# Fitting a nanobody to an ABM domain protein

An exposed methionine on a helix marks this site, which continues across further helical residues to a lysine-bearing loop. The target is an ABM domain-containing protein from a Gammaproteobacteria bacterium, and the binder is a nanobody. All structures and binding outcomes here are computed predictions, with no assay behind them.

Target: MSEKVIEMATIKLLPGKTEQDLLQASEKFQQDFVNGLKGFISRELVHVKDNEYADIVHWQSMEDAKAVLTQEMSSDACMGFFSLMEMDKENPEAGVTHFKSLALYEAGHS

Starting nanobody: DVQLQASGGGSVQAGGSLRLSCVASQNISDFTPMGWYRQVPGSQRERVALIFLTLINYAGSVEGRFTISRDNAKNSIYLQMNNLKPEDSAVYYCRAFDGDIYWGQGTQVTVSS

Folding the sequences together gives this model.
């Protein structure tokens, strides 16, 4: 059984881009790309500070999370989303970290 | 919004070359995904080439013959098309991403036998 994975992708908006721009592109990204991905569990876009954000994604496995890399260049929604943010030219994955999920604690039913 | 102006189309014989240009109304950078698409009547537009950061992607049918390049100082991308074939005949469109997708007007490329 594969261990679940948490992906954190850091986002630094380009000059002149707004949180509203990011949210609009994020909705298309979710609808047109993320919802169709094998192993996708959940995704939360968060504000960190100033023009910095993070995309926090839960995956069924590391294999599912890594498989996304080969699909991104063929997705218009991905390109629209990525066009709003600064990325490392030589290593676009530099802002992405993967964590093994050891335990998840949720609010239970009373 | 991004306005795009494509140019450089024309008629050539098979084996010839053409260079397409696309100028953007706003500053572009390596962070601006841009590309070339083409369409024959009755078909969907198909991706020919995409450039983003240092990544370049080509359709298999044009790889080795076409070269996409970017000049951020001129707000432009280019498509150098060598060894043209009749099946390359189409209307070529440039496209840019700025949250949404923006298209240029098409430029006709016609390759005769």
């Amino acid at each position: 059984m594969s261990e679940k994975v948490i992906e954190m992708a850091t986002i630094k908006l380009l000059p002149g881009k707004t949180e509203q721009d990011l949210l609009q592109a994020s909705e298309k990204f979710q609808q047109d790309f993320v919802n169709g991905l094998k192993g996708f569990i959940s995704r939360e876009l968060v504000h960190v500070k100033d023009n910095e954000y993070a995309d926090i994604v839960h995956w069924q496995s590391m294999e599912d999370a890594k498989a996304v890399l080969t699909q991104e260049m063929s997705s218009d929604a991905c390109m629209g989303f990525f066009s709003l943010m600064e990325m490392d030219k030589e290593n676009p994955e530099a802002g992405v970290t993967h964590f093994k999920s050891l335990a998840l604690y949720e609010a239970g039913h009373s | 919004d991004v306005q795009l102006q494509a140019s450089g189309g024309g008629s050539v014989q098979a084996g010839g070359s053409l260079r397409l240009s696309c100028v953007a109304s706003q500053n572009i950078s390596d962070f601006t995904p841009m590309g070339w698409y083409r369409q024959v009547p009755g078909s969907q537009r198909e991706r020919v080439a995409l450039i983003f950061l240092t990544l370049i992607n080509y359709a298999g049918s044009v790889e080795g013959r076409f070269t996409i390049s970017r000049d951020n100082a001129k707000n432009s991308i280019y498509l150098q098309m060598n060894n043209l074939k009749p099946e390359d005949s189409a209307v070529y469109y440039c496209r840019a991403f700025d949250g949404d997708i923006y298209w240029g007007q098409g430029t006709q490329v016609t390759v005769s036998s």

Numbering is sequential along each chain. Each candidate is compared with the baseline, the best design so far. Mutations are always in the binder, and the residues they touch are the target's.

## 1. Position 100

Problem: In CDR3, Asp100 forms a salt bridge with the target's Lys28. What follows from changing aspartate 100 to glutamate?

Solution: Predicted binding is greatly reduced, and the baseline stays. The binder has no reliable placement. The charge is conserved, so the extra length may be responsible.

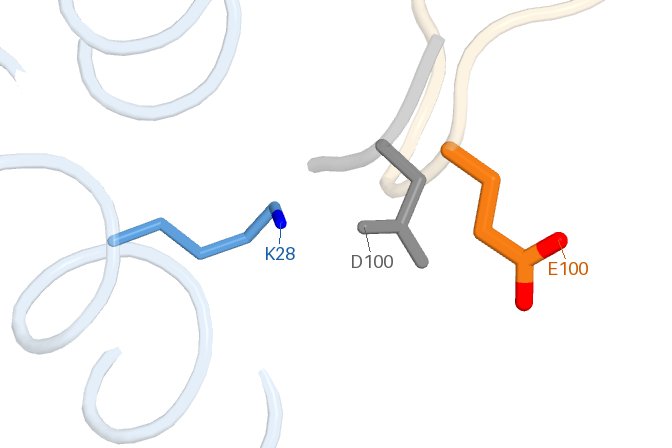
Aspartate 100 to glutamate beside Lys28, with old side chains gray, new ones orange and target residues blue. The close-ups each come from a single predicted structure, whose polar contacts are dashed; the discussion ignores those that don't recur across predictions.

## 2. Positions 52 and 54

Problem: In CDR2, Phe52 rests against Met79, Phe82 and Met87, while Thr54 touches Lys89 and hydrogen-bonds to its backbone. How do phenylalanine 52 to valine and threonine 54 to glutamate fare?

Solution: Predicted binding is far weaker, with no dependable pose. Valine probably underfills the hydrophobic patch, though glutamate may share the blame.

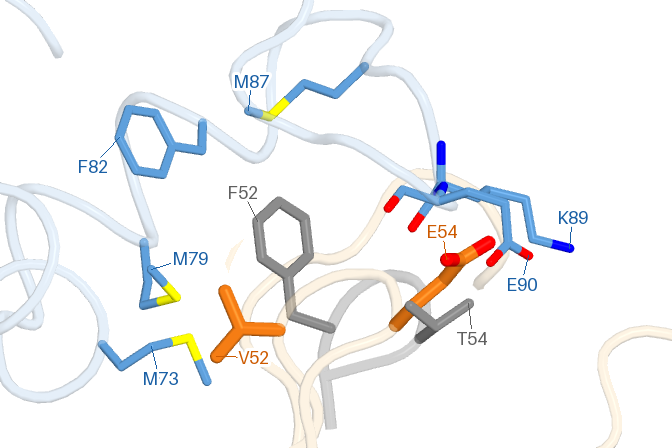
Phenylalanine 52 to valine and threonine 54 to glutamate, overlaid on the earlier pose near Met79, Phe82, Met87 and Lys89.

## 3. Positions 55 and 100

Problem: Leu55 in CDR2 touches Met73, and Asp100 pairs with Lys28. What do leucine 55 to arginine and aspartate 100 to glycine do?

Solution: Predicted binding is improved, making this the baseline. Arg55 keeps the Met73 contact, and Gly100 has no lasting partner. At the target's Asp76, binder Tyr37 gains a hydrogen bond and Ile101 loses contact. Arginine may suit the acidic surroundings, but neither mutation is tested alone.

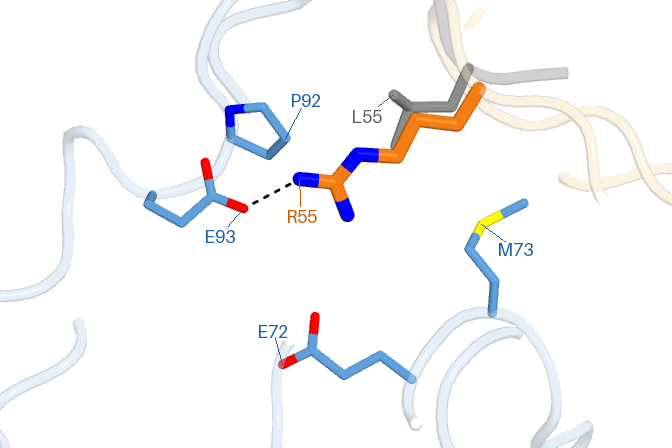
Leucine 55 to arginine near Glu72, Met73 and Glu93.

## 4. Positions 31, 50 and 57

Problem: Phe31 in CDR1 contacts Leu14, Glu86 and Met87. In CDR2, Leu50 touches Met73 and Met79, and Asn57 touches Met73. What comes of phenylalanine 31 to tryptophan, leucine 50 to tyrosine and asparagine 57 to glutamine?

Solution: Predicted binding is weaker. Trp31 adds Lys89 and a hydrogen bond to the Met87 backbone, but Tyr50 only grazes Met79 and Gln57 disengages. Lost packing on Met73 may outweigh the gains.

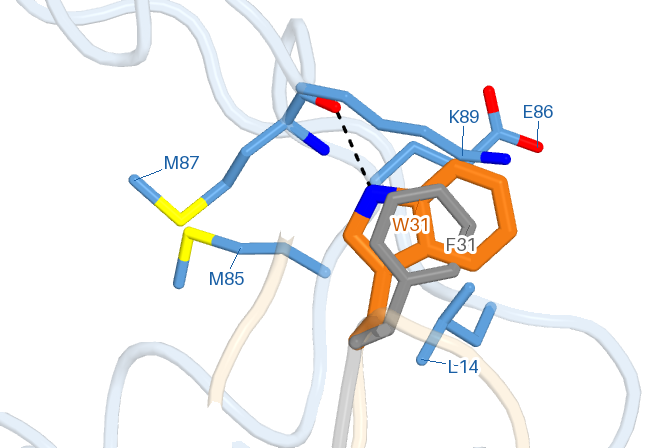
Phenylalanine 31 to tryptophan near Leu14, Glu86, Met87 and Lys89.

## 5. Positions 30, 97 and 98

Problem: Asp30 in CDR1 forms a salt bridge with Lys89. In CDR3, Phe97 covers Asp76, Met79 and Gly80, and Asp98 pairs with Lys17. How do aspartate 30 to isoleucine, phenylalanine 97 to tryptophan and aspartate 98 to asparagine fare?

Solution: They are predicted to weaken binding. Trp97 adds a hydrogen bond to the Asp76 backbone, Ile30 still touches Lys89, and Asn98 hydrogen-bonds to Lys17. Both salt bridges are gone, a likely cost.

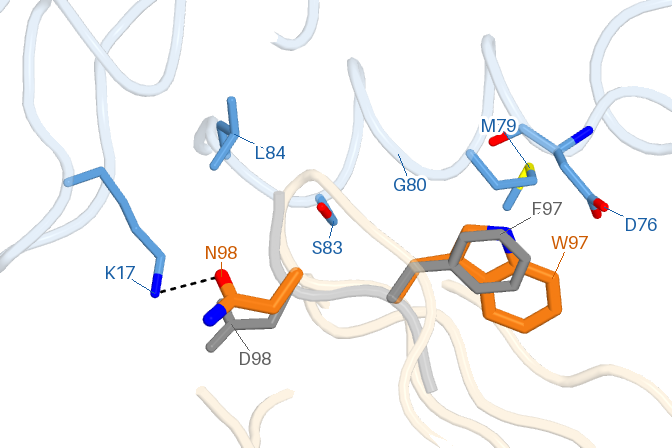
Phenylalanine 97 to tryptophan and aspartate 98 to asparagine near Lys17, Asp76 and Met79.

## 6. Position 54

Problem: In the current baseline, Thr54 leans on Lys89 without a hydrogen bond. What does threonine 54 to serine do?

Solution: Predicted binding is stronger, and the serine is carried forward. It hydrogen-bonds to the Lys89 backbone, while binder Ile101 regains contact with Asp76. Dropping the methyl group may let the hydroxyl settle more comfortably against the loop.

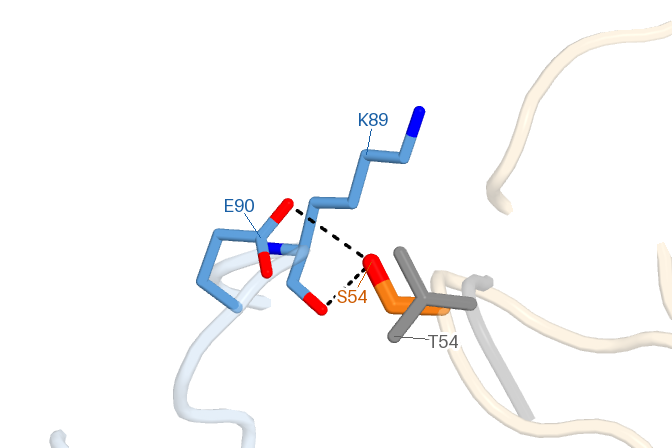
Threonine 54 to serine beside Lys89 and Glu90.

## 7. Position 97

Problem: Phe97 lies across Asp76, Met79 and Gly80. What is the effect of phenylalanine 97 to valine?

Solution: Predicted binding is sharply reduced. Val97 reaches only Met79, and binder Phe52 shifts from Met79 and Met87 toward Met73. Glycine leaves a flat spot on the target helix, which a ring probably covers better.

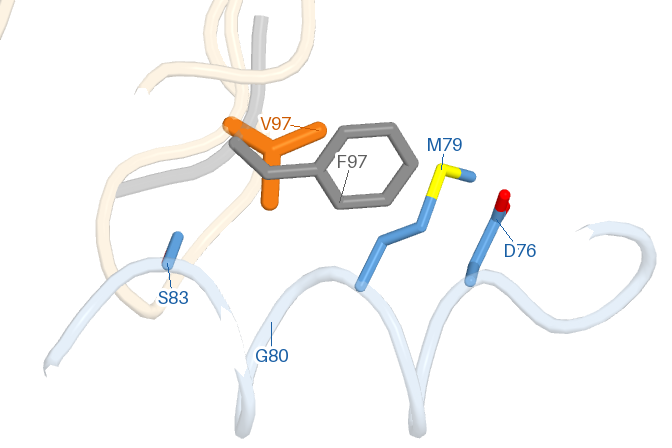
Phenylalanine 97 to valine near Asp76, Met79 and Gly80.

## 8. Position 99

Problem: The backbone of Gly99 in CDR3 hydrogen-bonds to Ser83. How does glycine 99 to threonine fare?

Solution: Predicted binding is weaker. Thr99 bonds to Lys17 and gives up Ser83. A branched side chain may prevent the backbone shape that glycine allows.

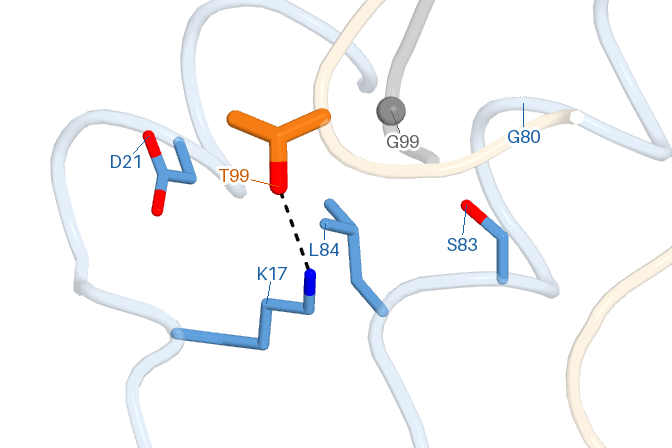
Glycine 99 to threonine near Lys17 and Ser83.

## 9. Positions 50, 55 and 56

Problem: Leu50 touches Met73 and Met79. Arg55 lies on Met73 and now pairs with Glu72, while Ile56 brushes Met73. What follows from leucine 50 to tyrosine, arginine 55 to glutamine and isoleucine 56 to leucine?

Solution: Predicted binding is much weaker. Gln55 keeps Met73 but loses the salt bridge. Tyr50 and Leu56 leave Met73, as do binder Arg47 and Asn57, suggesting that this whole edge loosens.

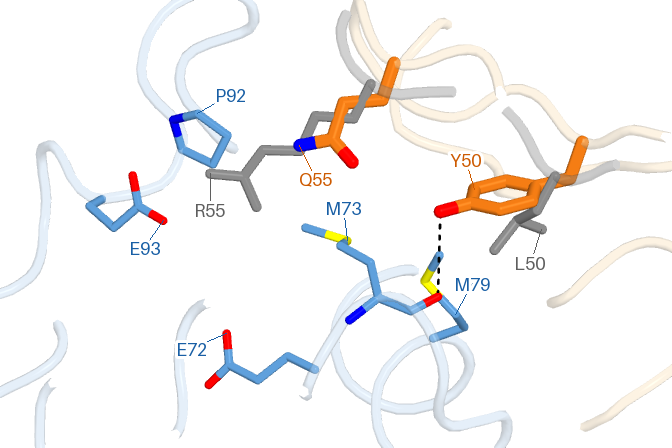
Arginine 55 to glutamine and leucine 50 to tyrosine near Glu72, Met73 and Met79.

## 10. Position 30

Problem: Asp30 touches Lys89 and pairs with its charge. What does aspartate 30 to asparagine do?

Solution: Predicted binding is reduced. Asn30 keeps the contact without the salt bridge, and binder Arg55 also parts from Glu72. The two side chains are similar in shape, so charge likely matters.

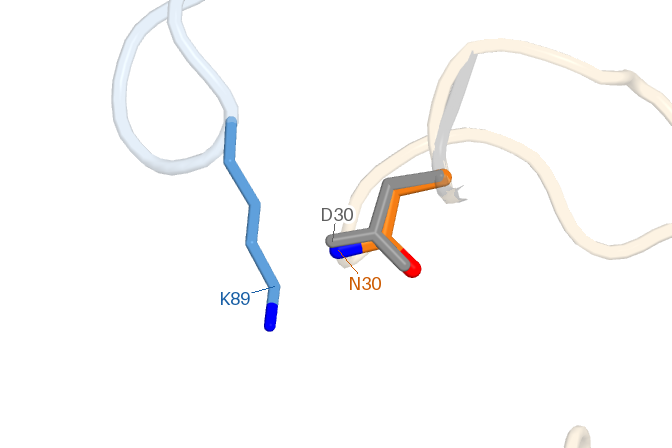
Aspartate 30 to asparagine beside Lys89.

## 11. Positions 50, 55 and 95

Problem: Leu50 and Arg55 flank Met73, and Arg95 in CDR3 forms a salt bridge with Asp76. What comes of leucine 50 to phenylalanine, arginine 55 to phenylalanine and arginine 95 to histidine?

Solution: The set is predicted to weaken binding. Phe50 touches only Met79, Phe55 meets Met73 and Pro92, and His95 has no stable contact. The new packing apparently cannot replace the salt bridges to Glu72 and Asp76.

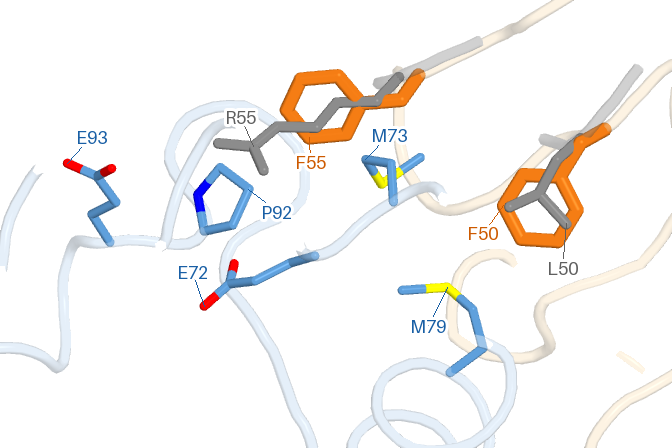
Arginine 55 to phenylalanine and leucine 50 to phenylalanine near Glu72, Met73, Met79 and Pro92.

## 12. Positions 33 and 52

Problem: Pro33 in CDR1 sits on Met79 and Ser83, and Phe52 meets Met79, Phe82 and Met87. How do proline 33 to glycine and phenylalanine 52 to glutamine fare?

Solution: Predicted binding is greatly reduced, and the binder's position becomes uncertain. Both mutations remove nonpolar surface from the hydrophobic centre, so either could be responsible.

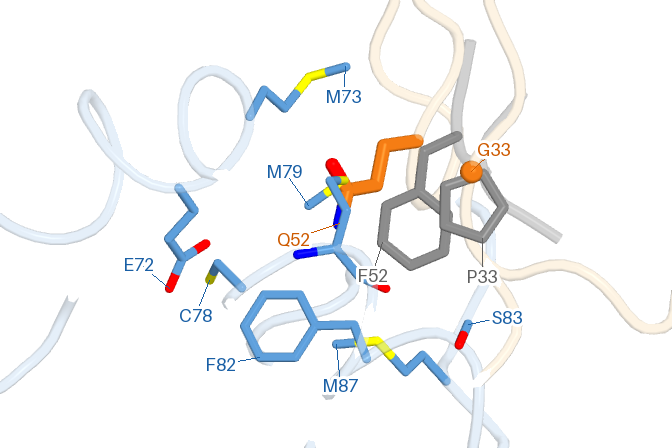
Phenylalanine 52 to glutamine and proline 33 to glycine, overlaid on the earlier pose near Met79, Phe82, Ser83 and Met87.

## 13. Positions 53, 54 and 98

Problem: Leu53 in CDR2 nestles among Met87, Lys89 and Pro92. Ser54 bonds to the Lys89 backbone, and Asp98 pairs with Lys17. What do leucine 53 to isoleucine, serine 54 to aspartate and aspartate 98 to glutamine do?

Solution: Predicted binding is far weaker. Ile53 keeps its partners, but Asp54 only skims Lys89, and Gln98 hardly reaches Lys17 and Ser83. The lost polar links are the likelier cause.

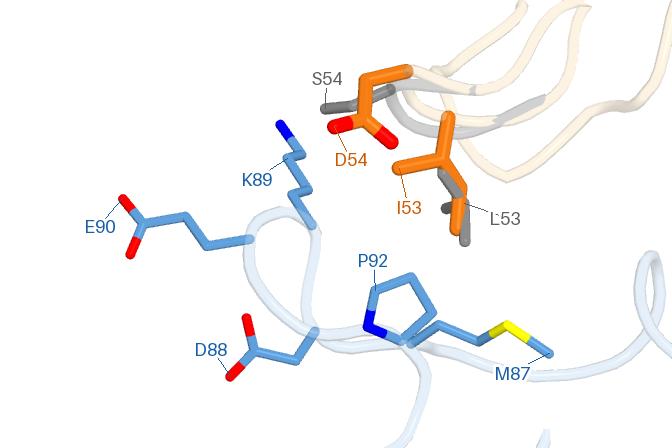
Leucine 53 to isoleucine and serine 54 to aspartate near Met87, Lys89 and Pro92.

## 14. Positions 30, 53 and 97

Problem: Asp30 pairs with Lys89, Leu53 touches Met87, Lys89 and Pro92, and Phe97 spans Asp76, Met79 and Gly80. What follows from aspartate 30 to leucine, leucine 53 to valine and phenylalanine 97 to tryptophan?

Solution: They are predicted to weaken binding greatly. Leu30 disengages, Val53 keeps only Lys89, and Trp97 loses Asp76. The losses probably add up.

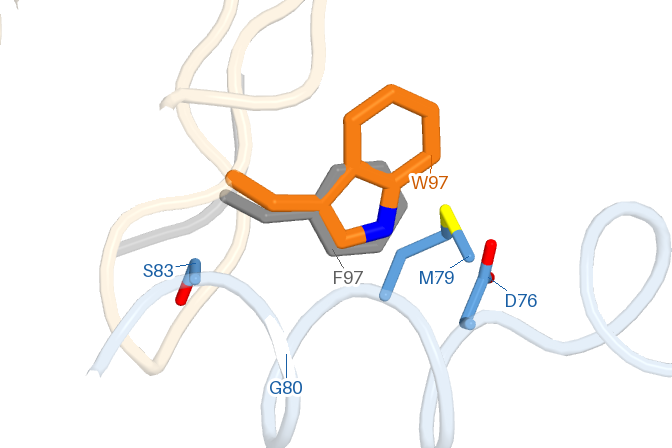
Phenylalanine 97 to tryptophan near Asp76, Met79 and Gly80.

## 15. Positions 55 and 97

Problem: Arg55 engages Glu72 and Met73, while Phe97 covers Asp76, Met79 and Gly80. How do arginine 55 to methionine and phenylalanine 97 to arginine fare?

Solution: Predicted binding is sharply reduced, and no trustworthy pose emerges. A charge probably sits badly over Met79 and Gly80, though methionine also forfeits a salt bridge.

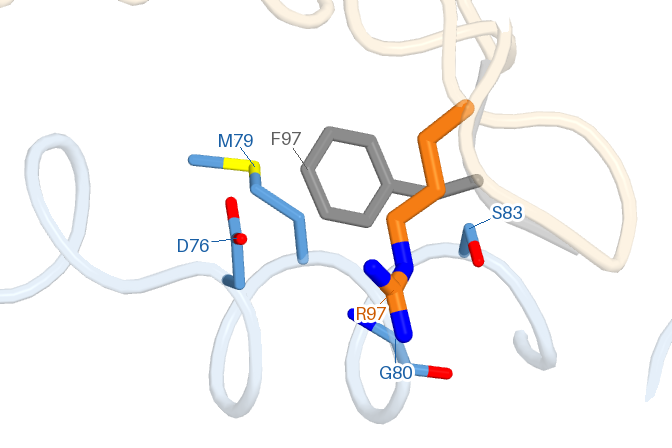
Phenylalanine 97 to arginine near Asp76, Met79 and Gly80.

## 16. Positions 28, 54 and 100

Problem: Ile28 in CDR1 and Gly100 make no lasting contact, and Ser54 bonds to the Lys89 backbone. What comes of isoleucine 28 to valine, serine 54 to asparagine and glycine 100 to aspartate?

Solution: Predicted binding is essentially unchanged, so the baseline stays. Val28 remains unengaged, Asn54 keeps the backbone bond and adds one to Glu90, and Asp100 pairs with Lys28 again. Extra contacts do not guarantee a gain.

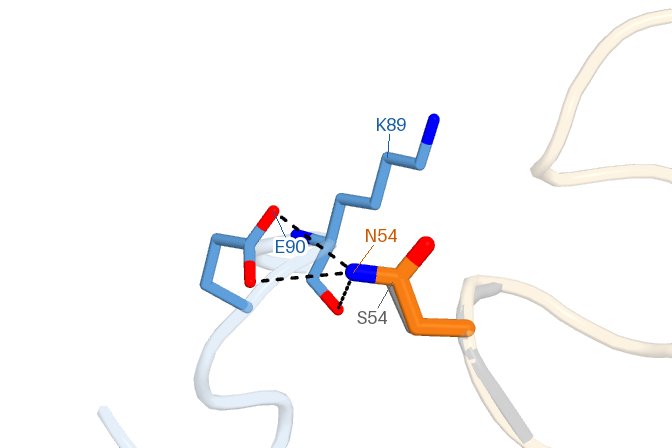
Serine 54 to asparagine beside Lys89 and Glu90.

## 17. Positions 29 and 54

Problem: Ser29 in CDR1 has no regular partner, and Ser54 bonds to the Lys89 backbone. What do serine 29 to aspartate and serine 54 to threonine do?

Solution: Predicted binding is weaker. Asp29 finds no partner and Thr54 keeps the bond, so the contacts offer little explanation. The result does agree with the preference for serine in candidate 6.

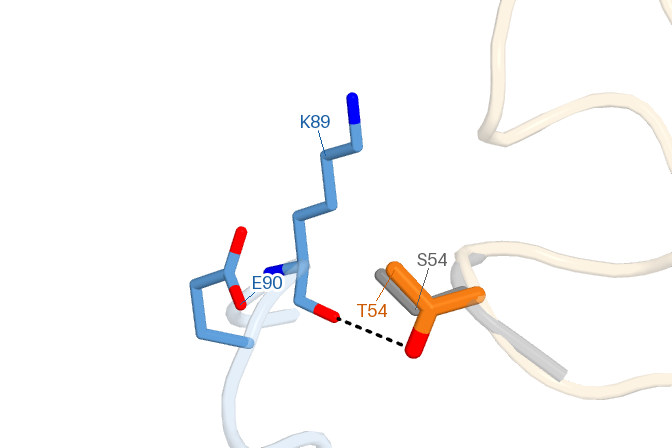
Serine 54 to threonine beside Lys89 and Glu90.

## 18. Position 31

Problem: Phe31 touches Leu14, Glu86 and Met87. What is the effect of phenylalanine 31 to leucine?

Solution: Predicted binding is reduced. Leu31 keeps Leu14 and Met87 but misses Glu86, suggesting that the ring fills this space better.

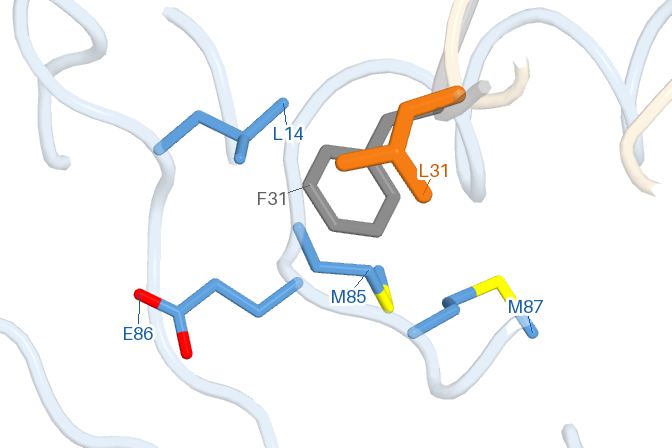
Phenylalanine 31 to leucine near Leu14, Glu86 and Met87.

## 19. Positions 28, 32 and 57

Problem: Ile28 and Thr32 in CDR1 have no lasting contacts, and Asn57 touches Met73. How do isoleucine 28 to valine, threonine 32 to histidine and asparagine 57 to glutamine fare?

Solution: Predicted binding is improved, and all three are kept. Val28 stays clear, His32 brushes Leu14, and Gln57 holds Met73. Binder framework Arg47 gains a salt bridge with Asp76, but weaker candidates show this too, so the cause remains unclear.

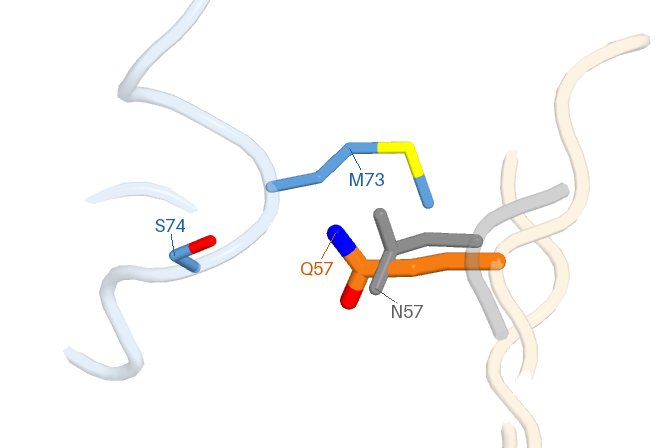
Asparagine 57 to glutamine near Met73 and Ser74.

## What the target wants

Candidate 19 is the best design, with a confidently modelled interface and much stronger predicted binding than the start. It carries Val28, His32, Ser54, Arg55, Gln57 and Gly100.

Final nanobody: DVQLQASGGGSVQAGGSLRLSCVASQNVSDFHPMGWYRQVPGSQRERVALIFLSRIQYAGSVEGRFTISRDNAKNSIYLQMNNLKPEDSAVYYCRAFDGGIYWGQGTQVTVSS

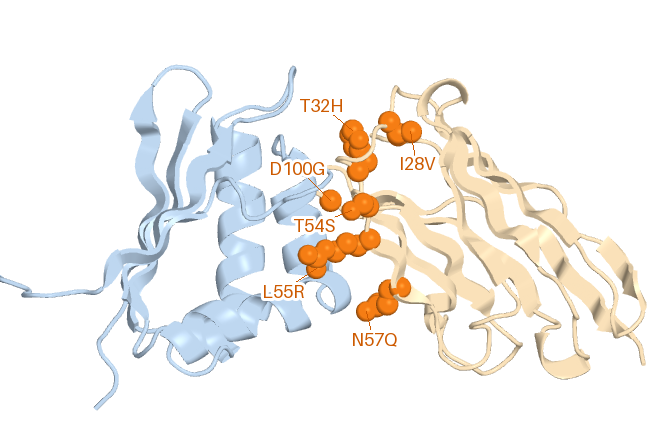
The final complex, with the target pale blue, the binder pale orange and changed side chains as orange spheres.

The predictions favor a hydrophobic centre, with binder Phe31, Pro33, Phe52, Leu53 and Phe97 covering the surface around the target's Met79 and Met87. Binder Leu50, Arg55 and Gln57 gather around Met73.

At the rim, they favor complementary charges: binder Asp30 and Asp98 facing Lys89 and Lys17, and binder Arg47 and Arg95 facing Asp76. Position 54 suits a small, neutral hydrogen-bond partner for the Lys89 backbone, such as serine, and position 99 suits glycine.

They disfavor shrinking the central phenylalanines, removing the rim charges and placing glutamate at position 100. Candidates with a ring at 50, an acid at 54 or a polar replacement at 52 or 97 also have weaker predicted binding, though those mutations always come with others.